This is the target, a PTS sugar transporter subunit IIA from bacteria, possibly only one domain of the full protein: CEQGNEEVAFDEDDGIEEILSPIEGLQIELSEVEDEVFASGTIGNGMAIIPSKGEVVSPVNGTITTIFPTKHAIGITSDKGVEILIHVGLNTTMLDGKYYTTHMNAGDKVKKGDRIVSFDKDKIEGEGYSIVTPIILTNTNDL
And this is the starting binder, a nanobody of 113 residues: QVQLQESGGGLVQPGGSLRLSCAASGTISRFNEMGWYRQAPGKERELVASILNGVLPEYAESVEGRFTISRDNVKNTLYLQMNSLKPEDTAMYYCRDLNTDSWGQGTQVTVSS

Backbone model:
């Protein structure tokens, strides 16, 4: 019904963007992450996910701005200019790309749900690393 | 393209300290991660420390508690403070900008009596 649509169902707002969770799993507060820098919000505000599946998808329609050669961290800028950091695991830079597989490249356009990176959560955990994944909005909390 | 210049290596006795510097020229992105790698003779190059946005350090287990990575955002300079040095820390140390995948030329650290 077209009259019901105006009051309820959707709201297009400048600068506000609905974000799909990029990883299946349990959402937790950033303050619960066992890394003081993430937990304090120093890098930015956001949340974290304890993954149930080793797949990162795009949370937005936008452009991949960065995939580090270590493959554990992905930067995406939405079409509306929201900058998002997805950091798969804690201290996982030290894996130097081991157990991660990229499916896209920096500069690629993405839509919500496009697969970007896969990771072997069991092997990462088996080497003693946490797979808790902070998801940070890096340009909304510049203090 | 970022260009990286390491300095601060040298010969030091076991238990000593050195501070490595890596001067970066060019534009540093908002998502910036830099790291220190080392390569000892006959061994593969290994990541020993990294820092995200100048605020989130990570360390290899072999150096945790002895090495401190930091970055001076004004000078665009990455540092590695190395304390309690051991002979097994002897290696060529390289700075890497992970965003551009750029490497410095390396600086030699030799820990020997």
């Amino acid at each position: 019904c077209e009259q019901g649509n105006e009051e309820v169902a959707f709201d297009e707002d400048d600068g506000i963007e609905e974000i799909l969770s990029p990883i299946e799993g349990l959402q937790i507060e950033l303050s619960e992450v066992e890394d003081e820098v993430f937990a304090s919000g120093t890098i930015g505000n956001g949340m974290a996910i304890i993954p149930s599946k080793g797949e990162v998808v795009s949370p937005v329609n936008g452009t991949i701005t960065t995939i580090f050669p270590t493959k554990h961290a992905i930067g995406i800028t939405s079409d509306k200019g929201v900058e998002i950091l997805i950091h798969v695991g804690l201290n996982t830079t030290m894996l130097d790309g081991k157990y991660y597989t990229t499916h896209m490249n920096a500069g690629d356009k993405v839509k919500k749900g496009d697969r970007i990176v896969s990771f072997d959560k069991d092997k990462i955990e088996g080497e003693g690393y946490s797979i808790v994944t902070p998801i940070i909005l890096t340009n909304t909390n510049d203090l | 393209q970022v260009q990286l210049q390491e300095s601060g290596g040298g010969l030091v006795q076991p238990g000593g300290s050195l501070r490595l510097s890596c001067a970066a020229s060019g534009t540093i992105s908002r998502f910036n991660e830099m790291g220190w790698y080392r390569q000892a003779p006959g061994k593969e190059r290994e990541l020993v420390a990294s820092i995200l946005n100048g605020v989130l350090p990570e360390y290899a287990e072999s150096v945790e508690g002895r090495f401190t990575i930091s970055r001076d955002n004004v000078k665009n300079t990455l540092y590695l403070q190395m304390n309690s040095l051991k002979p097994e820390d002897t290696a060529m140390y390289y700075c890497r900008d992970l965003n551009t995948d750029s490497w410095g030329q390396g600086t030699q650290v030799t820990v020997s009596s």

Residues are counted straight along each chain, not by an antibody numbering scheme. IIA proteins help pass phosphate along the chain that powers sugar uptake in bacteria. Everything below, structures and outcomes alike, is computed by a structure prediction model rather than measured, so real binding may differ.

Look first at the site. The target offers a mostly greasy patch with a polar rim. Phe68, Pro69 and Thr70 sit together on one loop. Val37 and Phe38 lie in a helix, with Thr42 and Ile43 in the loop that follows. Leu85 and Glu83 belong to a strand, Thr93 and Met94 to another helix, and Asn91 and Asp96 to the loops on either side of that helix.

The nanobody reaches this surface with all three of its binding loops and part of its framework. In CDR1, Arg30 forms salt bridges with the target's Glu83 and Asp142, Phe31 rests against Gly75, Leu85 and Thr138, and Glu33 lies against Phe68 while hydrogen bonding to Thr93. In CDR2, Leu52, Val55 and Leu56 cover Phe68 and the Val37 to Ile43 region, and Glu58 holds on to Thr93. In CDR3, Arg96 and Leu98 sit against Pro69, and Asn99 against Phe68. Two framework residues help: Tyr37 hydrogen bonds to Asp96, and Leu47 touches Thr93 and Met94.

Each step below tests one substitution on the current lead, the best design so far. Try to guess each result from the site before you read on.

The first step is E33T, in CDR1. According to the structural model, E33T decreases binding to the target. In the lead, Glu33 lies against the target's Phe68 and hydrogen bonds to Thr93. With threonine, the model does not settle on a reliable placement, so the new contacts can't be read. A likely reason is that threonine is shorter and fills less of this space. The starting design remains the current lead.

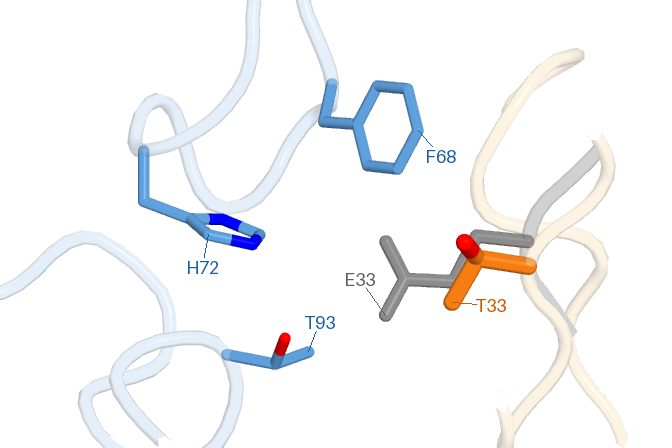
Close-up of E33T, with the old side chain in gray, the new one in orange and the target's Phe68, His72 and Thr93 in blue. Each close-up shows one of several predicted models, with close polar atoms joined by dashes; some don't hold up in repeat predictions, and the text doesn't count them.

The next step is G54N, in CDR2. The G54N variant is predicted to bind the target worse. Neither glycine nor asparagine at position 54 has a steady contact with the target. Elsewhere, the binder's Phe31 picks up Ile43 while Leu98 lets go of Thr70, a swap too small to settle the matter. The contacts don't explain this result, which is a useful reminder that a residue can matter without touching the target. The lead is unchanged.

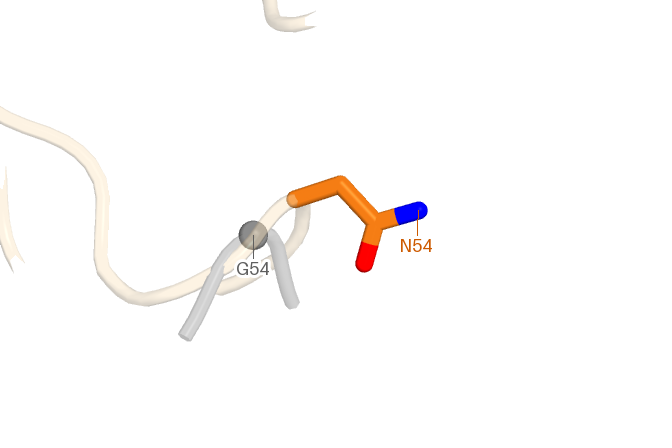
Close-up of G54N, where no target residue is close enough to be drawn.

Now take L56N, also in CDR2. If you make L56N in this binder, predicted binding to the target goes up. Leu56 covers Val37, Phe38 and Ile43 on the target. Asn56 keeps only Val37 but adds a hydrogen bond to Asp35. Around it, Phe31 gains Phe38 and Ile43, and Leu47 gains Asp96, while the Arg30 salt bridge to Glu83, the Glu33 contact with Phe68 and the Val55 contact with Thr42 are lost. The gain may come from placing a polar side chain beside the charged Asp35. L56N is carried forward and becomes the current lead.

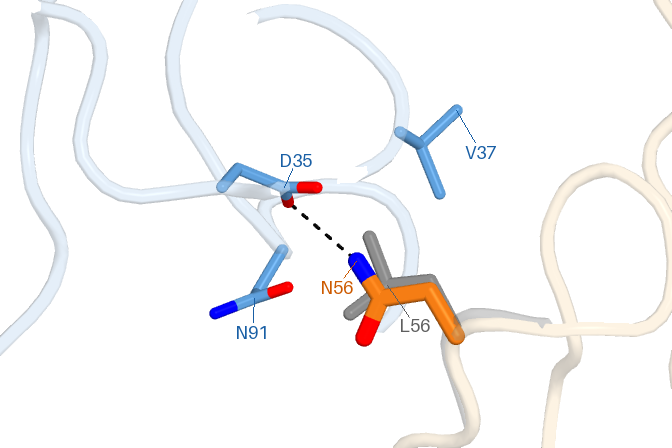
Close-up of L56N, with the old binder laid onto the new pose and the target's Asp35, Val37 and Asn91 drawn.

The step after that is N99T, in CDR3. Modeling suggests that, upon N99T, the binder loses affinity for the target. Position 99 itself looks much the same before and after: its backbone hydrogen bonds to the target's Thr66, and its side chain rests on Phe68. The differences are elsewhere. Phe31 loses Phe38, Leu98 loses Thr70, and Val55 gains Val37. The local contacts don't account for the drop, so treat it as an observation without a clear cause. The lead still carries Asn99.

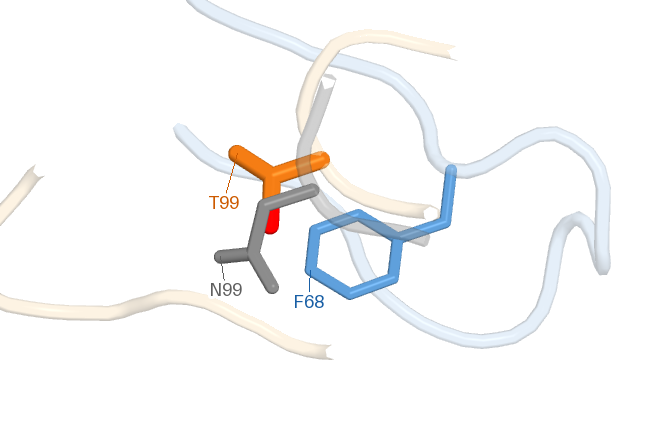
Close-up of N99T, with the target's Phe68 drawn.

Next comes F31L, in CDR1. According to the structural model, F31L strongly decreases binding to the target. In this lead, Phe31 spreads across five target residues: Phe38, Ile43, Phe68, Leu85 and His87. Leu31 keeps only Ile43 and Leu85, and the binder's Tyr37 also loses its packing against Asp96. The plain inference is size: leucine is smaller than phenylalanine and can't cover the same area. The lead keeps Phe31.

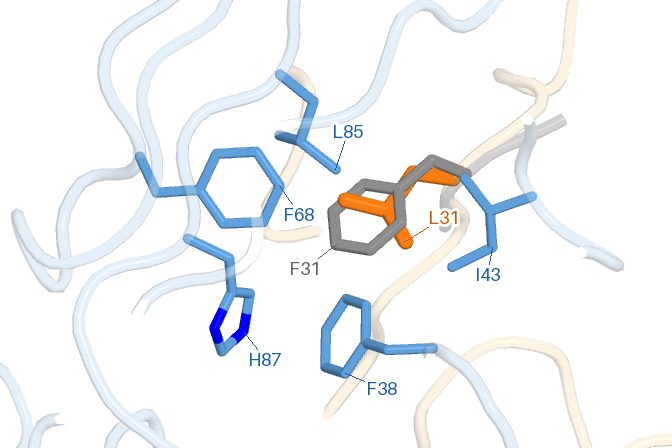
Close-up of F31L in the lead that carries Asn56, with the target's Phe38, Ile43, Phe68, Leu85 and His87 drawn.

The following step is N53L, in CDR2. The N53L variant is expected to bind the target worse. Asn53 only grazes Val37 and Ile43, whereas Leu53 sits firmly against Ile43. Judged at that position alone, this looks like an improvement. But Phe31 gives up Phe38 and Ile43 for Thr65 and Thr66, and Leu47 loses Asp96, even as Arg30 regains its salt bridge to Glu83. The new leucine may be taking greasy surface that Phe31 was using. Asn53 stays in the lead.

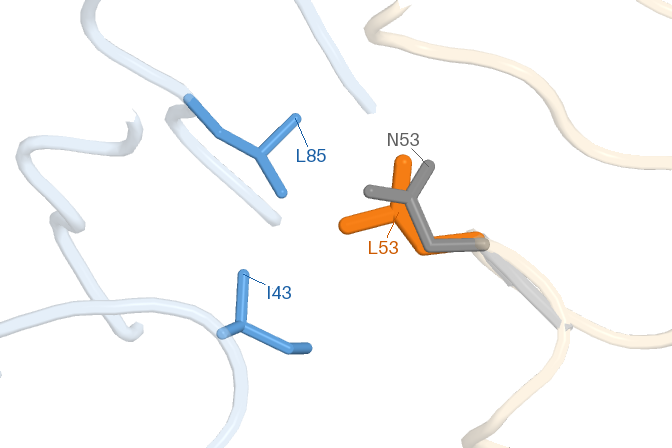
Close-up of N53L, with the old binder laid onto the new pose and the target's Ile43 and Leu85 drawn.

Position 33 returns with E33L. If you make E33L in this binder, predicted binding to the target goes up. Glu33 hydrogen bonds to Thr93 and rests against it. Leu33 can't make that hydrogen bond, but it touches both Phe68 and Thr93. Arg30 also regains its salt bridge to Glu83, Leu52 reaches Ile43, and Val55 reaches Thr42. In exchange, Phe31 loses Phe38 and Ile43, and Leu47 loses Asp96. A greasy side chain probably suits the aromatic Phe68 better than a charged one does. The current lead now carries Leu33 along with Asn56.

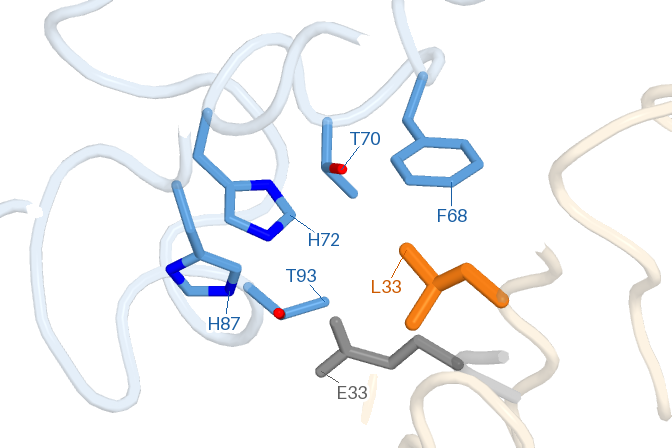
Close-up of E33L, with the target's Phe68, Thr70, His72, His87 and Thr93 drawn.

The next step is E58H, at the end of CDR2. Modeling suggests that, upon E58H, the binder loses a great deal of affinity for the target. Glu58 is one of the busiest residues in the lead. It rests against Asn91, Thr93 and Met94, and its side chain hydrogen bonds to Thr93 and to the backbone of Thr92 and Thr93. His58 keeps only the contact with Asn91, and Leu52 loses Ile43 as well. Losing that set of hydrogen bonds is the likeliest cause. The lead holds on to Glu58.

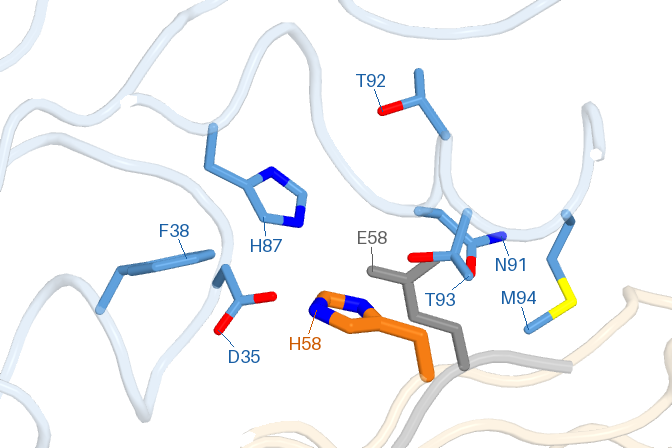
Close-up of E58H, with the target's Asp35, Phe38, His87, Asn91, Thr92, Thr93 and Met94 drawn.

In CDR3, the step is N99D. According to the structural model, N99D decreases binding to the target. Asn99 has only light contact with Thr66 and Phe68 in this lead, and Asp99 keeps just a light touch on Phe68. Phe31 gains Thr138. The substitution adds a negative charge next to a greasy ring, which may be part of the cost, though contacts this light explain little. The lead is unchanged.

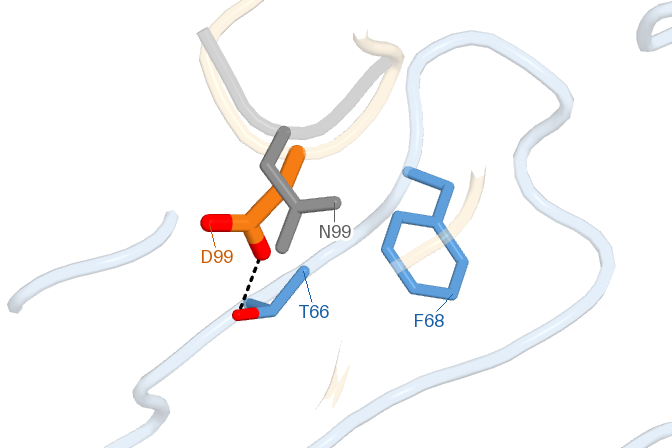
Close-up of N99D, with the target's Thr66 and Phe68 drawn.

Staying in CDR3, the step is D101W. The D101W variant is predicted to bind the target far worse. Both the old aspartate and the new tryptophan rest against Pro69, so the listed contacts don't explain so large a drop. Tryptophan is much bulkier, and the loop may struggle to accommodate it, but that is only an inference. Asp101 remains in the lead.

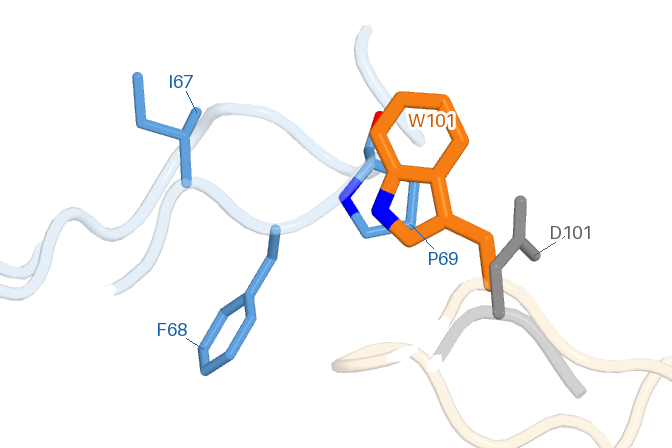
Close-up of D101W, with the target's Ile67, Phe68 and Pro69 drawn.

Back in CDR1, the step is N32G. If you make N32G in this binder, predicted binding to the target goes down. Position 32 has no steady contact with the target, before or after, and nothing else in the interface is seen to change. Glycine makes a backbone more flexible, so the loop may hold its shape less well, but the contacts can't confirm this. The lead keeps Asn32.

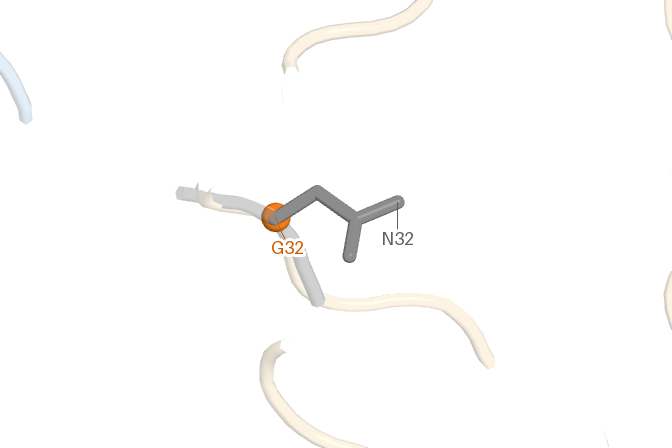
Close-up of N32G, where no target residue is close enough to be drawn.

CDR2 supplies the next step, S50F. Modeling suggests that, upon S50F, the binder loses a great deal of affinity for the target. Ser50 is small and lies lightly against Thr93 and Met94. With phenylalanine, the model gives no placement firm enough to read contacts from. The simplest inference is that a large aromatic ring doesn't fit where a small serine sat. Ser50 stays.

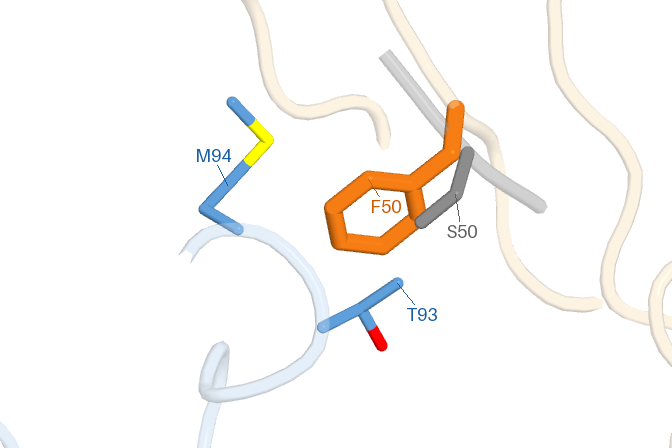
Close-up of S50F, with the target's Thr93 and Met94 drawn.

Position 58 comes up again with E58L. According to the structural model, E58L strongly decreases binding to the target. Glu58 has the same rich set of contacts as before, with Asn91, Thr92, Thr93 and Met94. For the leucine variant, the model finds no dependable pose. Leucine has no polar group in its side chain, so it can't replace the hydrogen bonds that glutamate makes. The lead still carries Glu58.

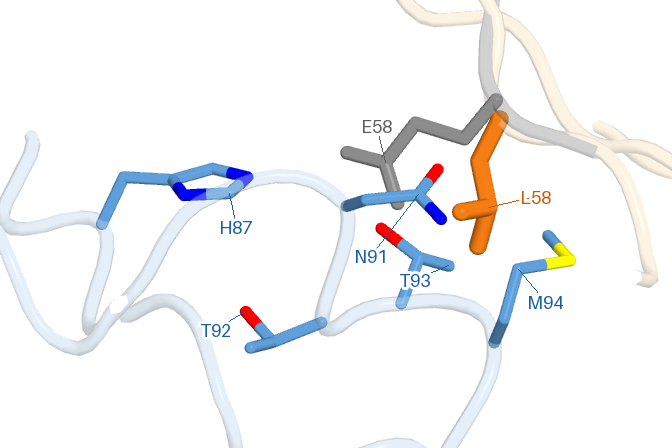
Close-up of E58L, with the variant laid onto the earlier design's pose and the target's His87, Asn91, Thr92, Thr93 and Met94 drawn.

The next step, L98I, is a subtle one in CDR3. The L98I variant is expected to bind the target far worse. Leu98 rests against Pro69 on the target. With isoleucine, the predicted placement is too uncertain to interpret. The two side chains have the same atoms and are equally greasy, so the difference probably lies in shape. Leu98 is retained.

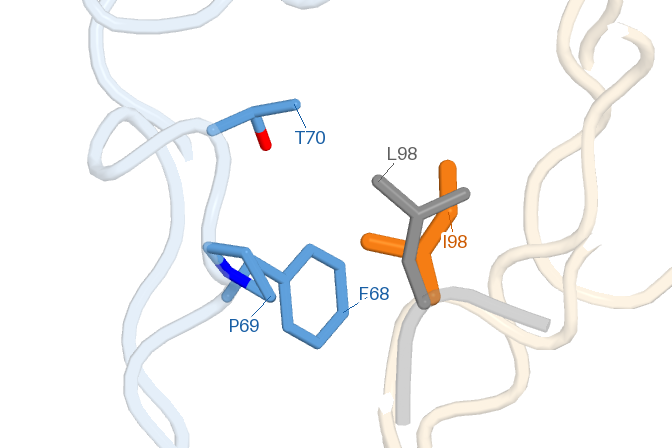
Close-up of L98I, with the target's Phe68, Pro69 and Thr70 drawn.

Then comes V55K, in CDR2. If you make V55K in this binder, predicted binding to the target goes down. Val55 touches Thr42 and Ile43, and Lys55 keeps only Thr42. Nearby, Leu52 trades Ile43 for Phe68. A charged lysine is a poor partner for the greasy Ile43, which fits the lost contact. The lead keeps Val55.

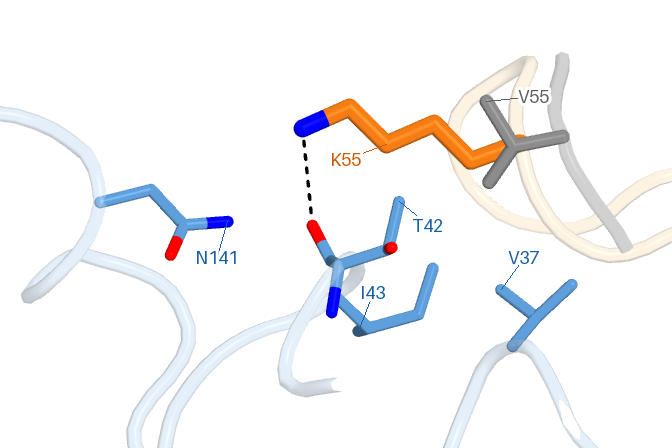
Close-up of V55K, with the target's Val37, Thr42, Ile43 and Asn141 drawn.

Position 33 is tested once more, with L33N. Modeling suggests that, upon L33N, the binder loses a great deal of affinity for the target. Leu33 sits against Phe68 and Thr93, and with asparagine the model can't place the binder with confidence. Asparagine is polar and offers less greasy surface to Phe68, a likely reason for the loss. Leu33 stays in the lead.

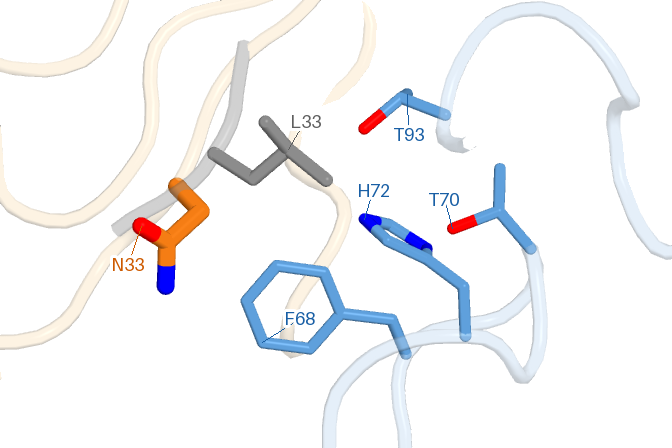
Close-up of L33N, with the target's Phe68, Thr70, His72 and Thr93 drawn.

At position 55, the step is V55Y. According to the structural model, V55Y strongly decreases binding to the target. Like the lysine, Tyr55 keeps Thr42 and loses Ile43, and Leu52 loses Ile43 too. Tyrosine is uncharged, so charge can't be the whole story here. Its bulk may prevent the close fit that valine has. The lead is unchanged.

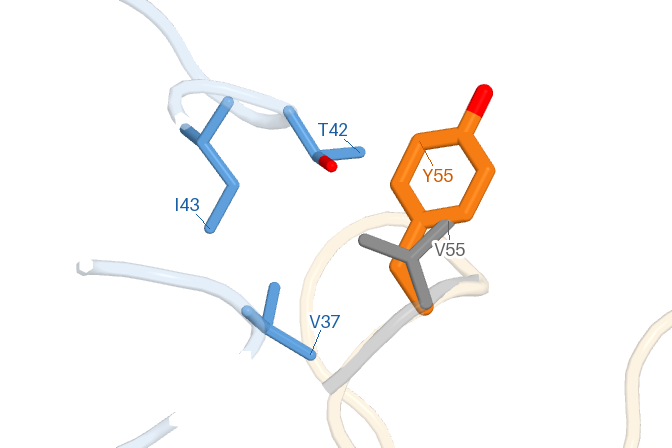
Close-up of V55Y, with the target's Val37, Thr42 and Ile43 drawn.

F31L now gets a second test, this time in a lead that carries Leu33. The F31L variant is predicted to bind the target better. Phe31 no longer spreads as it did when position 33 was glutamate: it touches only Phe68 and Leu85, and Leu31 keeps both. The smaller side chain therefore gives up no listed contact, which may be why it is tolerated. Why it does better than phenylalanine, the contacts don't say. F31L is carried forward.

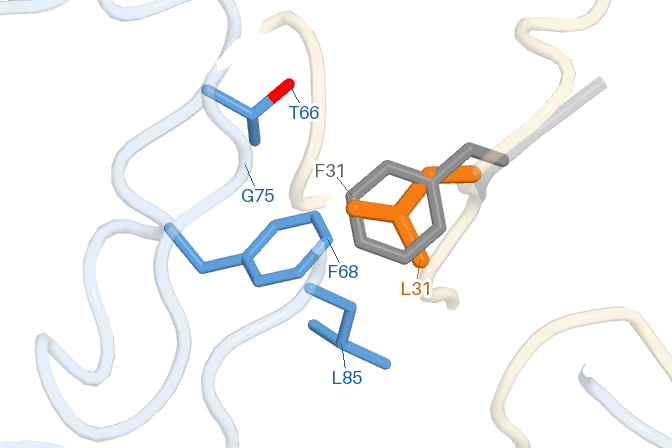
Close-up of F31L in the lead that carries Leu33, with the target's Thr66, Phe68, Gly75 and Leu85 drawn.

That is the best design overall. It differs from the start by three substitutions, L56N, E33L and F31L, and is predicted to bind far better than the starting nanobody: QVQLQESGGGLVQPGGSLRLSCAASGTISRLNLMGWYRQAPGKERELVASILNGVNPEYAESVEGRFTISRDNVKNTLYLQMNSLKPEDTAMYYCRDLNTDSWGQGTQVTVSS

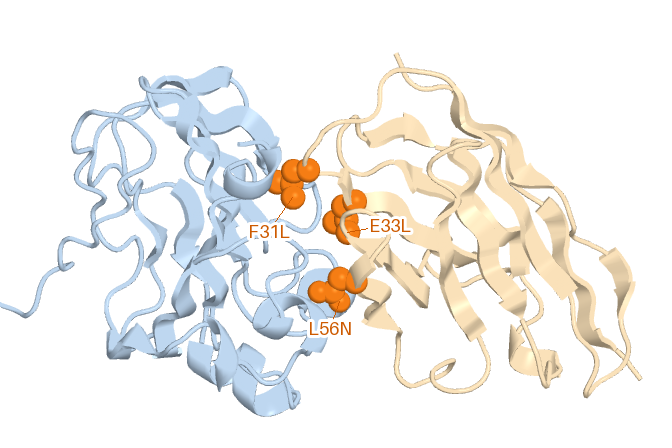
The whole final complex, with the target in pale blue, the binder in pale orange and the side chains that differ from the start shown as orange spheres.

What does this target want from a binder? The predictions favor the following.

Opposite Phe68, Leu85 and Thr93, they favor compact greasy side chains in CDR1. Leucine at 33 outdoes glutamate, while threonine and asparagine both fall short of the residue they replace. Leucine at 31 depends on its surroundings: it costs a lot beside Glu33 and helps beside Leu33. The lesson is to retest a rejected substitution once a neighbor has changed.

Opposite Asn91, Thr93 and Met94, keep glutamate at 58. Its side chain both hydrogen bonds and packs, and neither histidine nor leucine replaces it. Next to it, keep position 50 small, since phenylalanine there is predicted to be very costly.

Opposite Thr42 and Ile43, valine at 55 is favored over lysine and tyrosine, so avoid both charge and bulk. At 56, near Val37 and Asp35, asparagine is favored over leucine. Its hydrogen bond to Asp35 may have helped at first, but it is not among the final design's contacts, so hold that explanation loosely.

Opposite Pro69, keep leucine at 98, where even isoleucine fails in the model, and avoid tryptophan at 101. Asparagine at 99 is favored over threonine and aspartate, for reasons that remain unclear.

Arg30, with its salt bridges to Glu83 and Asp142, and Tyr37, with its hydrogen bond to Asp96, also appear in the final interface. Neither was varied, so their importance is inferred from contacts alone.

Finally, be careful with loop residues that scarcely touch the target. Changes at 32, 53 and 54 are all predicted to weaken binding, even where a new contact appears. A gain at one position counts only if the rest of the interface holds.